Designing a minibinder against a Paenibacillus DUF1854 domain-containing protein

This site on the DUF1854 domain-containing protein from Paenibacillus poses a problem of mixed chemistry. Its strands and loops set greasy side chains beside arginines, acidic groups and exposed backbone, and a binder that covers the first must also accommodate the rest. The starting binder is a helical miniprotein of 69 residues. All structures and binding outcomes here are computed, and none is measured.

Target sequence: MSNLVYYRPEQGSQAPIRLYRSPEGMLVLEMEGGRYDKIRIAYGLPRAIPEGYIAVLSHTGERIALIHHLQLLDEESRQEVQRELERVHLLPRIERIESIVSDQDGWMWHVRTTCGDETIVLHAADEQLHQLSPSRWIIVNFNDHRCELQDLSALDVASRRQAEGWLRQYG

Starting binder sequence: SLAENILKYLLKLAKKKPEVAARILKKVFDKGIIKLENIADALDVAKKFSEKDQKMIFKKMDEVVAKSQ

Computed backbone of the complex, before any changes:
Amino acid sequence: MSNLVYYRPEQGSQAPIRLYRSPEGMLVLEMEGGRYDKIRIAYGLPRAIPEGYIAVLSHTGERIALIHHLQLLDEESRQEVQRELERVHLLPRIERIESIVSDQDGWMWHVRTTCGDETIVLHAADEQLHQLSPSRWIIVNFNDHRCELQDLSALDVASRRQAEGWLRQYG
Amino acid sequence: SLAENILKYLLKLAKKKPEVAARILKKVFDKGIIKLENIADALDVAKKFSEKDQKMIFKKMDEVVAKSQ
């Protein structure tokens, strides 16, 4: 990520960035140089400095900005980022698989979860898939979001067939 | 680049032996190999380190950022 914006305003500071939700509920980043819709938030060093080095990701998983610490944000932006980080910490369960489509080097799973619709980007199955039992999987998304296939056998038939077929071949 | 290659190797090593990866990453920082453009990849390597090792890496990253400003 050679064009990553490092946000650490000091005396004589950078223009402030702002993070907010659109009327449609999508998280938006506004900064000098652009407005980015459908962004995601990820932890940097969660075990030591949970509010430090927070990443802002595009909808495709590309890092757009790195926030040195959340305390540097205006209050409204900070609250929205904290709320999104809490959402990421939850373990959303996949309730339905709408589609699994390929691209050049990987796969996109378009899913509905207990926390809303998600796109899972899978490039390295050995790093992103963790089988906990015969029917239970944890899938690590590109932006450190995790989703759970809690019970493959409990999915609707269309979802289950897609997941089982894919996992048999690539899992 | 050298930094990119080392961090790619360390990402794989961190899955198996995170404490060893942390020791190596500290040395890589100390040699001045990690620049501002490498911080995101270093965060990926350190993501699953222990609390102690993440605190050490945080300090090293802050030093790189300070030198770049």

In the starting model, the binder meets the target with helices 3 and 4 and the loop between them. Each trial changes the best design so far and is compared with it.

1. Problem: Gln54Leu, Phe58Ile and Asp62Glu alter binder helix 4. Gln54 hydrogen-bonds to the backbone of target Arg47 and Ala48, Phe58 lies against target Leu45, Ile49 and Tyr53, and Asp62 hydrogen-bonds to target Tyr53 and His68. How does the variant fare? Solution: It comes out far behind in the prediction and cannot be placed reliably on the target. Leucine lacks glutamine's hydrogen-bonding amide and isoleucine offers less surface than phenylalanine, so either may contribute, but the three changes cannot be separated.

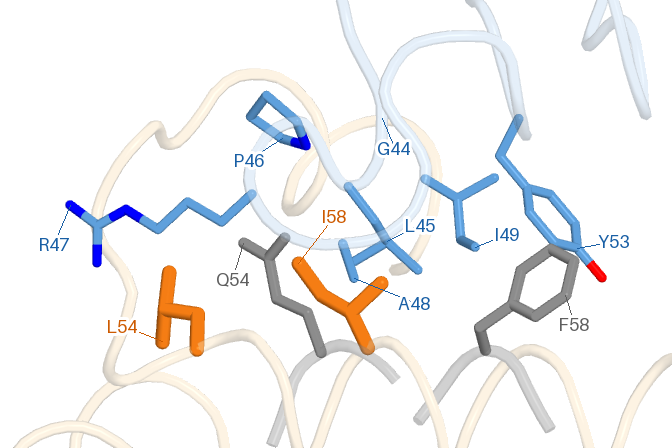
Gln54Leu and Phe58Ile, overlaid on the earlier pose near target Leu45, Arg47 and Tyr53, with old side chains gray, new ones orange and target residues blue. The close-ups each come from a single predicted structure, whose polar contacts are dashed; the description keeps to bonds found in a majority of the models.

2. Problem: Ala46, in binder helix 3, only grazes target Leu45. What follows from Ala46Pro? Solution: The prediction puts it far behind, with no dependable binding arrangement. Proline has no backbone hydrogen to donate, so it probably distorts a helix that carries interface residues.

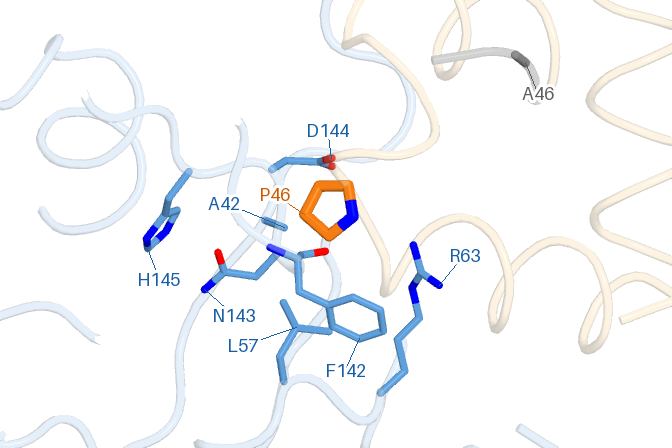
Ala46Pro, overlaid on the earlier pose, with target Ala42, Arg63 and Asn143.

3. Problem: Lys47Leu replaces a helix 3 lysine that lightly brushes target Gly44 and Pro46. What does a hydrophobic side chain do here? Solution: This one comes out far behind in the prediction, and the binder's placement becomes uncertain. The lysine's slight contacts do not explain so large a loss.

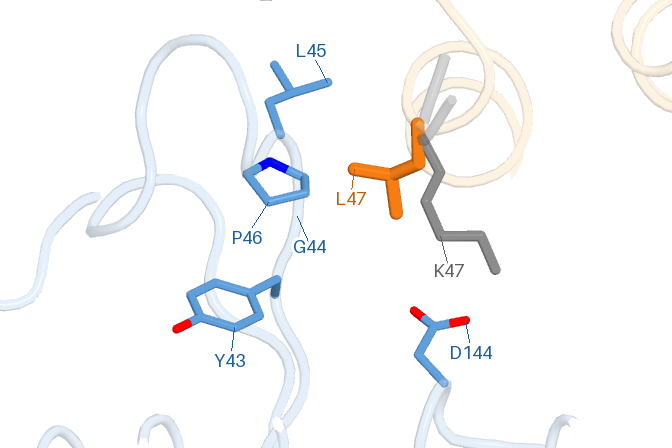
Lys47Leu, overlaid on the earlier pose, with target Tyr43, Gly44 and Pro46.

4. Problem: Leu43Ala, Lys55Phe and Asp62Tyr come together. Binder Leu43 rests on target Gly44, Leu45, Tyr53 and Leu66, Lys55 on target Ala48, and Asp62 bonds to target Tyr53 and His68. What is the result? Solution: The variant falls far behind in the prediction and yields no trustworthy complex. Alanine may leave a hollow over the hydrophobic surface, and the new rings may crowd their neighbours, but no single change can be blamed.

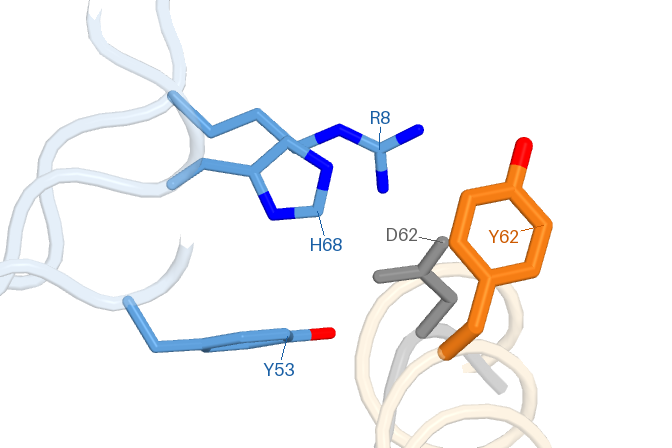
Asp62Tyr with target Arg8, Tyr53 and His68.

5. Problem: Ala46Met lengthens the binder residue that grazes target Leu45, while Gln69Arg replaces the terminal residue, which just reaches target Arg8. Where does the pair land? Solution: It lands behind in the prediction. Met46 now sits against target Leu45, and Arg69 skims target Gln14. However, binder Lys48 loses its backbone hydrogen bond to target Arg47, packing on target Gly44 and Ala48 is reduced, and binder Lys47 nears the like charge of target Arg63. The larger side chains may shift the binder at the expense of existing contacts.

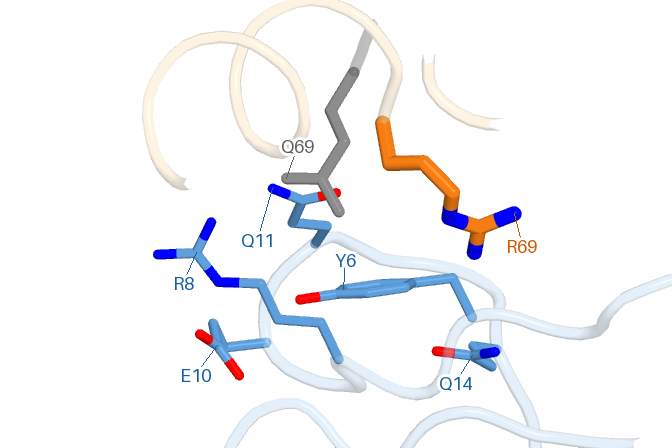
Gln69Arg with target Tyr6, Arg8 and Gln14.

6. Problem: In binder helix 3, Ile39 touches target Tyr53, and Leu43 covers target Gly44, Leu45, Tyr53 and Leu66. How do Ile39Leu and Leu43Phe compare? Solution: Together they come out far behind in the prediction, without a settled position on the target. Both positions stay hydrophobic, which suggests that shape matters. The phenylalanine may be too bulky, though it is not tested alone.

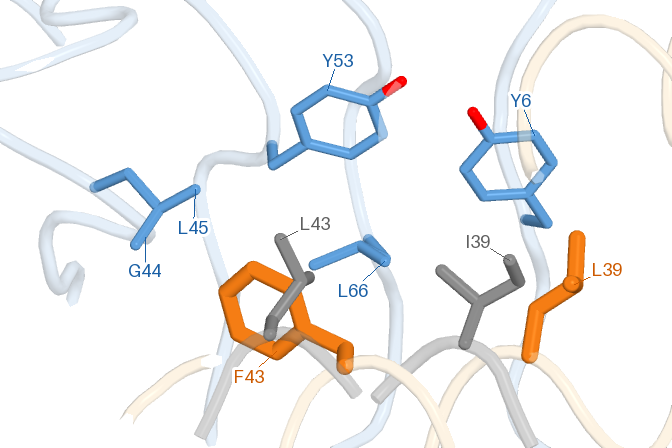
Leu43Phe and Ile39Leu with target Leu45, Tyr53 and Leu66.

7. Problem: Binder Ala40 lies against target Arg63, and binder Asp44 forms a salt bridge with the same arginine. What happens with Ala40Asn and Asp44Asn? Solution: The design comes out behind in the prediction. Asn40 still meets target Arg63, while Asn44 only brushes it and target Asn143. The cost could come from removing a negative charge near the arginine, from making position 40 polar, or from both.

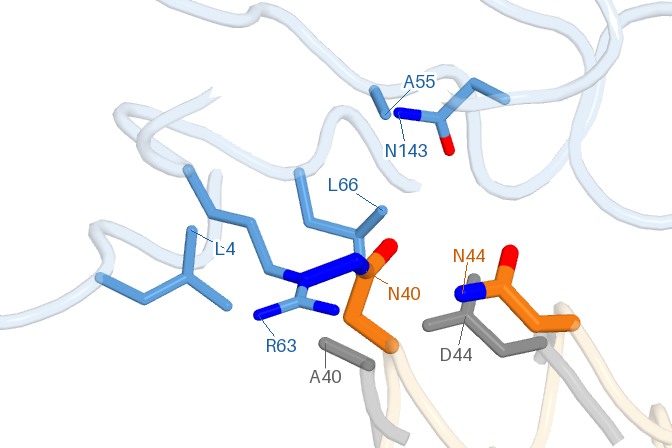
Ala40Asn and Asp44Asn with target Leu4, Arg63 and Asn143.

8. Problem: Lys48, in the binder loop after helix 3, makes a backbone hydrogen bond to target Arg47. What does Lys48Asn do? Solution: It comes out ahead in the prediction and is carried forward. Asn48 keeps the bond, while binder Glu51 loses contact with target Ala48. No new contact explains the gain, but removing a positive charge near an arginine may help, as may asparagine's ease in adopting turn conformations.

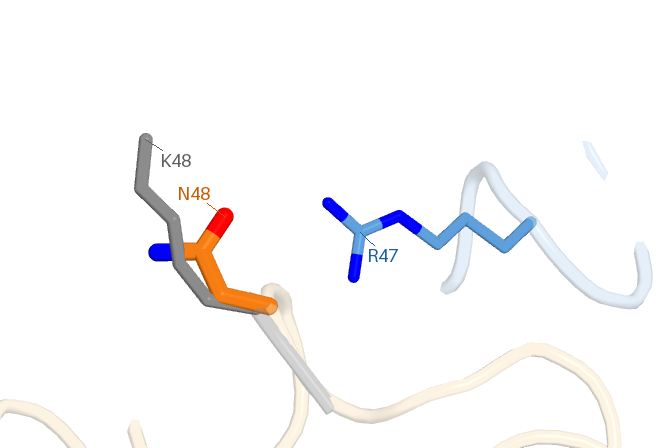
Lys48Asn beside target Arg47.

9. Problem: Asp41, in binder helix 3, makes only glancing contact with target Arg63. Does Asp41Glu make a difference? Solution: The prediction is about level, and the change is not kept. Glu41 finds no lasting partner, so there seems to be little at stake in that glancing contact.

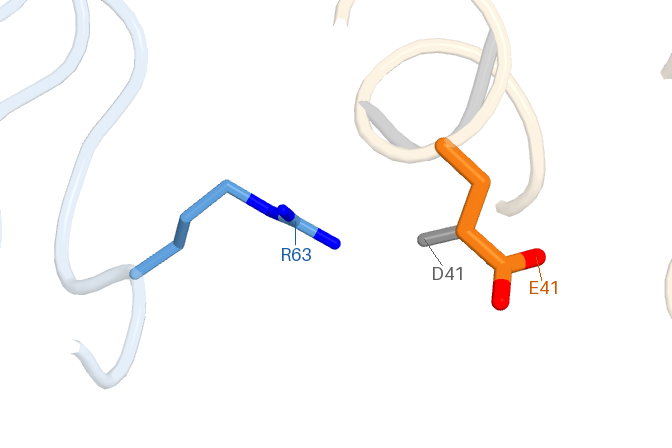
Asp41Glu near target Arg63, with the old binder overlaid on the new pose.

10. Problem: Binder Gln54 nestles against target Leu45, Arg47 and Ala48 and bonds to the backbone of the latter two, while Gln69 skims target Glu10. How do Gln54Asp and Gln69Leu fare? Solution: They come out behind in the prediction. Asp54 retains only the contact with target Leu45. Leu69 leans on target Arg8, and binder Lys47 gains a backbone hydrogen bond to target Arg47, but these gains apparently do not repay the loss of glutamine's bonds.

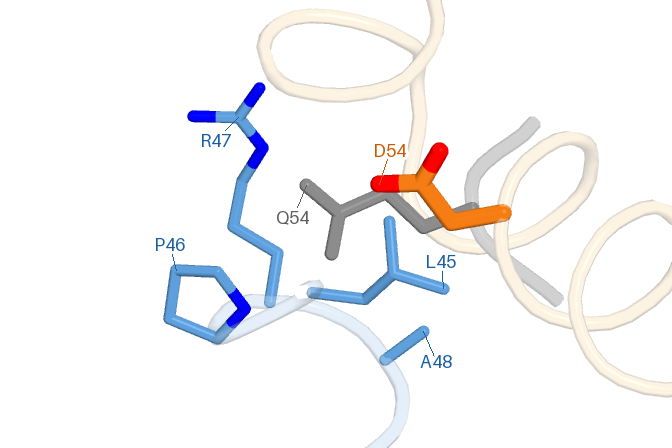
Gln54Asp with target Leu45, Arg47 and Ala48.

11. Problem: Asn48Tyr puts a ring at the binder loop position that has a backbone bond to target Arg47. What is the effect? Solution: In the prediction, tyrosine comes out behind. The bond survives, but binder Gln54 no longer lies against target Ala48. Lysine, asparagine and tyrosine all make this bond, and tyrosine is also uncharged, so asparagine's advantage may owe something to the shape it allows the loop.

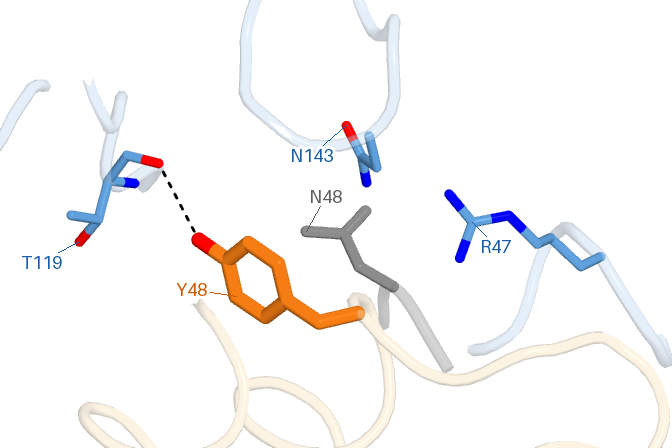
Asn48Tyr with target Arg47, Thr119 and Asn143, the old binder overlaid on the new pose.

12. Problem: Asn5Pro changes a helix 1 residue with no persistent target contact, and Met61Ile changes a helix 4 residue resting on target Tyr53. Which way does the design move? Solution: It moves ahead in the prediction, and both changes join Lys48Asn in the best design so far. Ile61 stays on target Tyr53, binder Lys47 and Glu51 settle against target Pro46 and Ala48 respectively, and binder Ile39 leaves target Tyr53. The less flexible isoleucine may seat the helix better, although an indirect effect of the proline cannot be excluded.

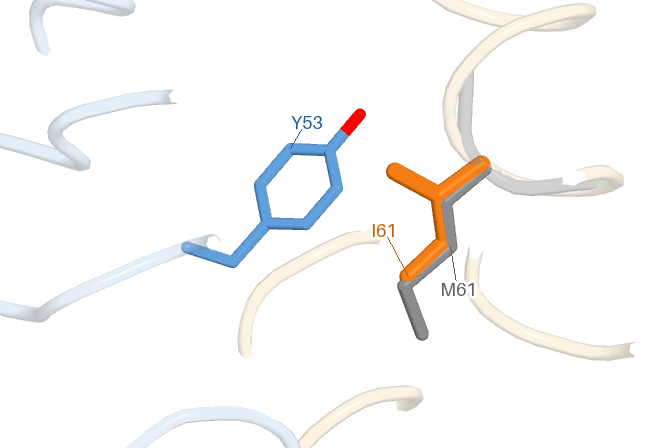
Met61Ile beside target Tyr53, with the old binder overlaid on the new pose.

13. Problem: Binder Lys26 has no regular target partner, Glu51 lies against target Arg47 and Ala48, and Val65 meets target Tyr6. What comes of Lys26Phe, Glu51Asp and Val65Leu? Solution: The trio comes out behind in the prediction. Leu65 reaches target Tyr6 and Tyr53, and binder Ile57 gains target Leu45, but Asp51 scarcely reaches its former partners. Shortening position 51 may outweigh the added packing, or Phe26 may disturb the binder itself.

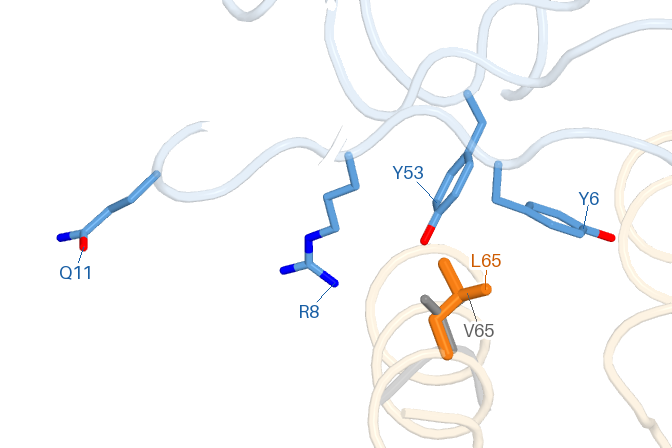
Val65Leu with target Tyr6 and Tyr53.

14. Problem: Gln54Asp is now made alone, replacing the binder amide that bonds to the backbone of target Arg47 and Ala48. How does an acid fare beside this arginine? Solution: The prediction leaves it far behind. Asp54 forms a salt bridge with target Arg47 and still touches target Leu45, but the backbone bonds vanish. Binder Lys47, Asn48 and Glu51 also lose contacts with the same target loop. Aspartate is shorter and its charged side chain cannot donate hydrogen bonds, so charge pairing appears a poor substitute for glutamine's fit.

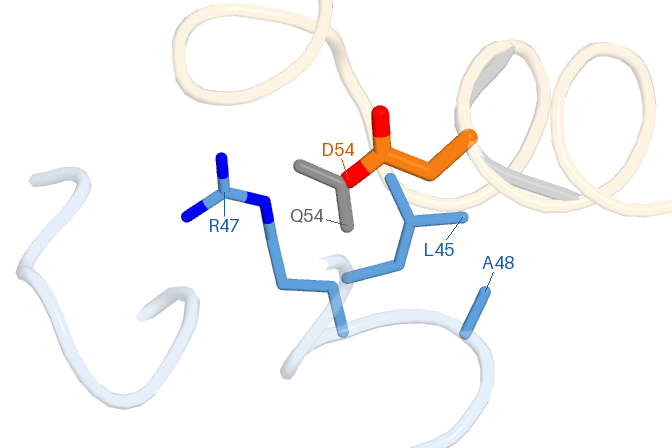
Gln54Asp with target Leu45, Arg47 and Ala48, the old binder overlaid on the new pose.

15. Problem: Binder Lys47 now lies against target Pro46 and Gly116. What does Lys47Phe bring? Solution: The two designs come out roughly even in the prediction, so lysine stays. Phe47 contacts target Tyr43, Pro46 and Arg146, while binder Asp41 loses the salt bridge it has by now formed with target Arg63, and these effects may cancel. Leucine fares much worse in trial 3, but on an earlier design, so either side-chain shape or context could account for the difference.

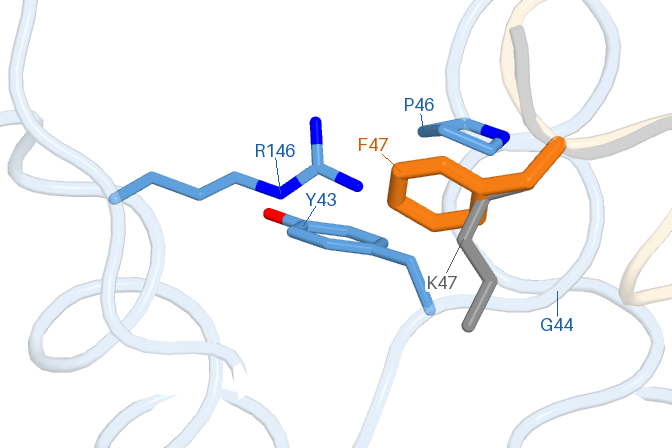
Lys47Phe with target Tyr43, Pro46 and Arg146, the old binder overlaid on the new pose.

16. Problem: Binder Ile39 grazes target Leu66, Ser50 grazes target Arg47, and Glu51 rests on target Arg47 and Ala48. What follows from Ile39Lys, Ser50Arg and Glu51Asp? Solution: The variant drops far behind in the prediction, and its binding geometry is unresolved. A charge beside a leucine, an arginine beside another arginine and a shortened acid are all plausible causes, though none is isolated.

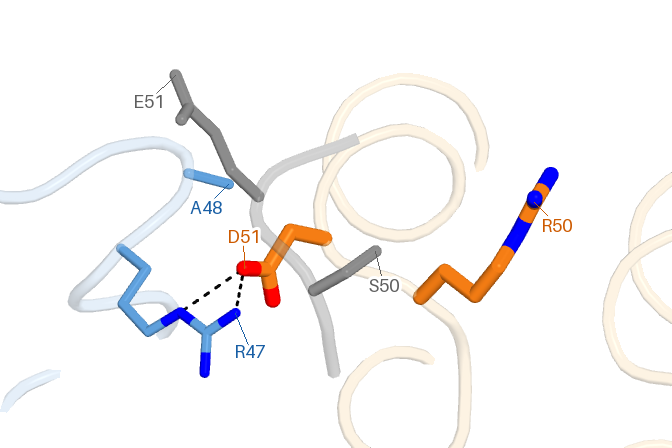
Glu51Asp and Ser50Arg with target Arg47 and Ala48.

17. Problem: Lys15, in binder helix 1, forms a salt bridge with target Glu98, Ala40 touches target Arg63, and Ile61 touches target Tyr53. How do Lys15Tyr, Ala40Val and Ile61Val fare? Solution: They come out ahead in the prediction, and all are kept. Tyr15 lies against target His130, Ile138 and Arg146 and hydrogen-bonds to that arginine. Val40 reaches target Leu4 and Ala55 as well as Arg63, and Val61 stays on target Tyr53. Binder Lys12 gains a bond to the backbone of target Asp126, and binder Glu37 meets target Ser2. In exchange, binder Leu43 leaves target Tyr53 and Leu66, binder Glu51 leaves target Ala48, and binder Asp44 nears the like charge of target Asp144. Broader packing probably outweighs these costs, but the credit belongs to the set.

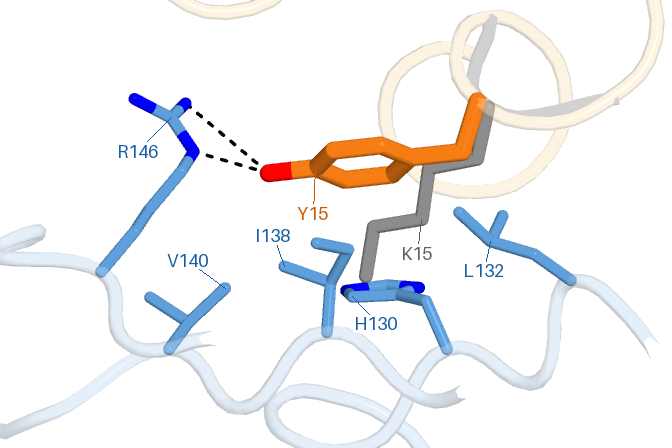
Lys15Tyr with target His130, Ile138 and Arg146, the old binder overlaid on the new pose.

18. Problem: Binder Asp44 pairs with target Arg63 but also sits near target Asp144. What does Asp44Glu do? Solution: It comes out about level in the prediction and is not adopted. Glu44 merely brushes target Ala42, and binder Lys8 loses its packing against target Glu127. Giving up an attraction and a repulsion together may leave the balance unchanged.

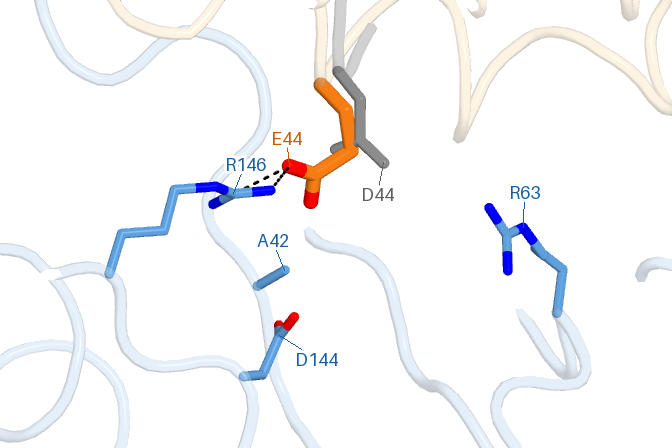
Asp44Glu with target Ala42, Arg63 and Asp144.

The best design overall is that of trial 17, carrying Asn5Pro, Lys15Tyr, Ala40Val, Lys48Asn and Met61Val relative to the start. It comes out far ahead of the starting binder in the prediction, and its interface is modelled with confidence.

Final binder sequence: SLAEPILKYLLKLAYKKPEVAARILKKVFDKGIIKLENIVDALDVAKNFSEKDQKMIFKKVDEVVAKSQ

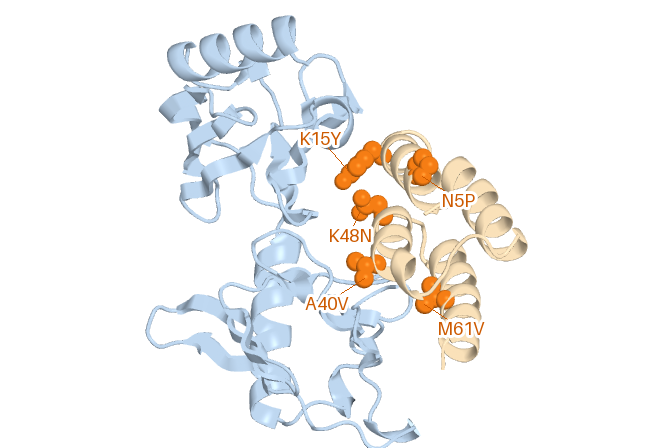
The whole final complex, with the target pale blue, the binder pale orange and the side chains that differ from the start as orange spheres.

The predictions favor a binder that holds the target loop from Gly44 to Ile49 through both packing and backbone hydrogen bonds. The clearest single-change evidence supports glutamine over aspartate at binder position 54, and asparagine over lysine or tyrosine at 48. Binder Leu43 and Phe58 cover target Leu45, Glu51 lies along target Arg47, and Phe58, Val61, Asp62 and Val65 gather around target Tyr53. Every variant that changes position 43, 51, 58 or 62 comes out behind, although always alongside other changes.

The predictions also favor, as a group, small branched hydrophobic residues at binder positions 40 and 61 and a tyrosine at 15 that extends the interface to target His130, Ile138 and Arg146. Acids at binder positions 41 and 44 face target Arg63, and aspartate and glutamate fare about equally there. What the predictions disfavor is proline at 46, leucine at 47, and combinations that shrink or enlarge Leu43. They also argue against buying extra packing or a salt bridge at the price of existing hydrogen bonds to the target loop.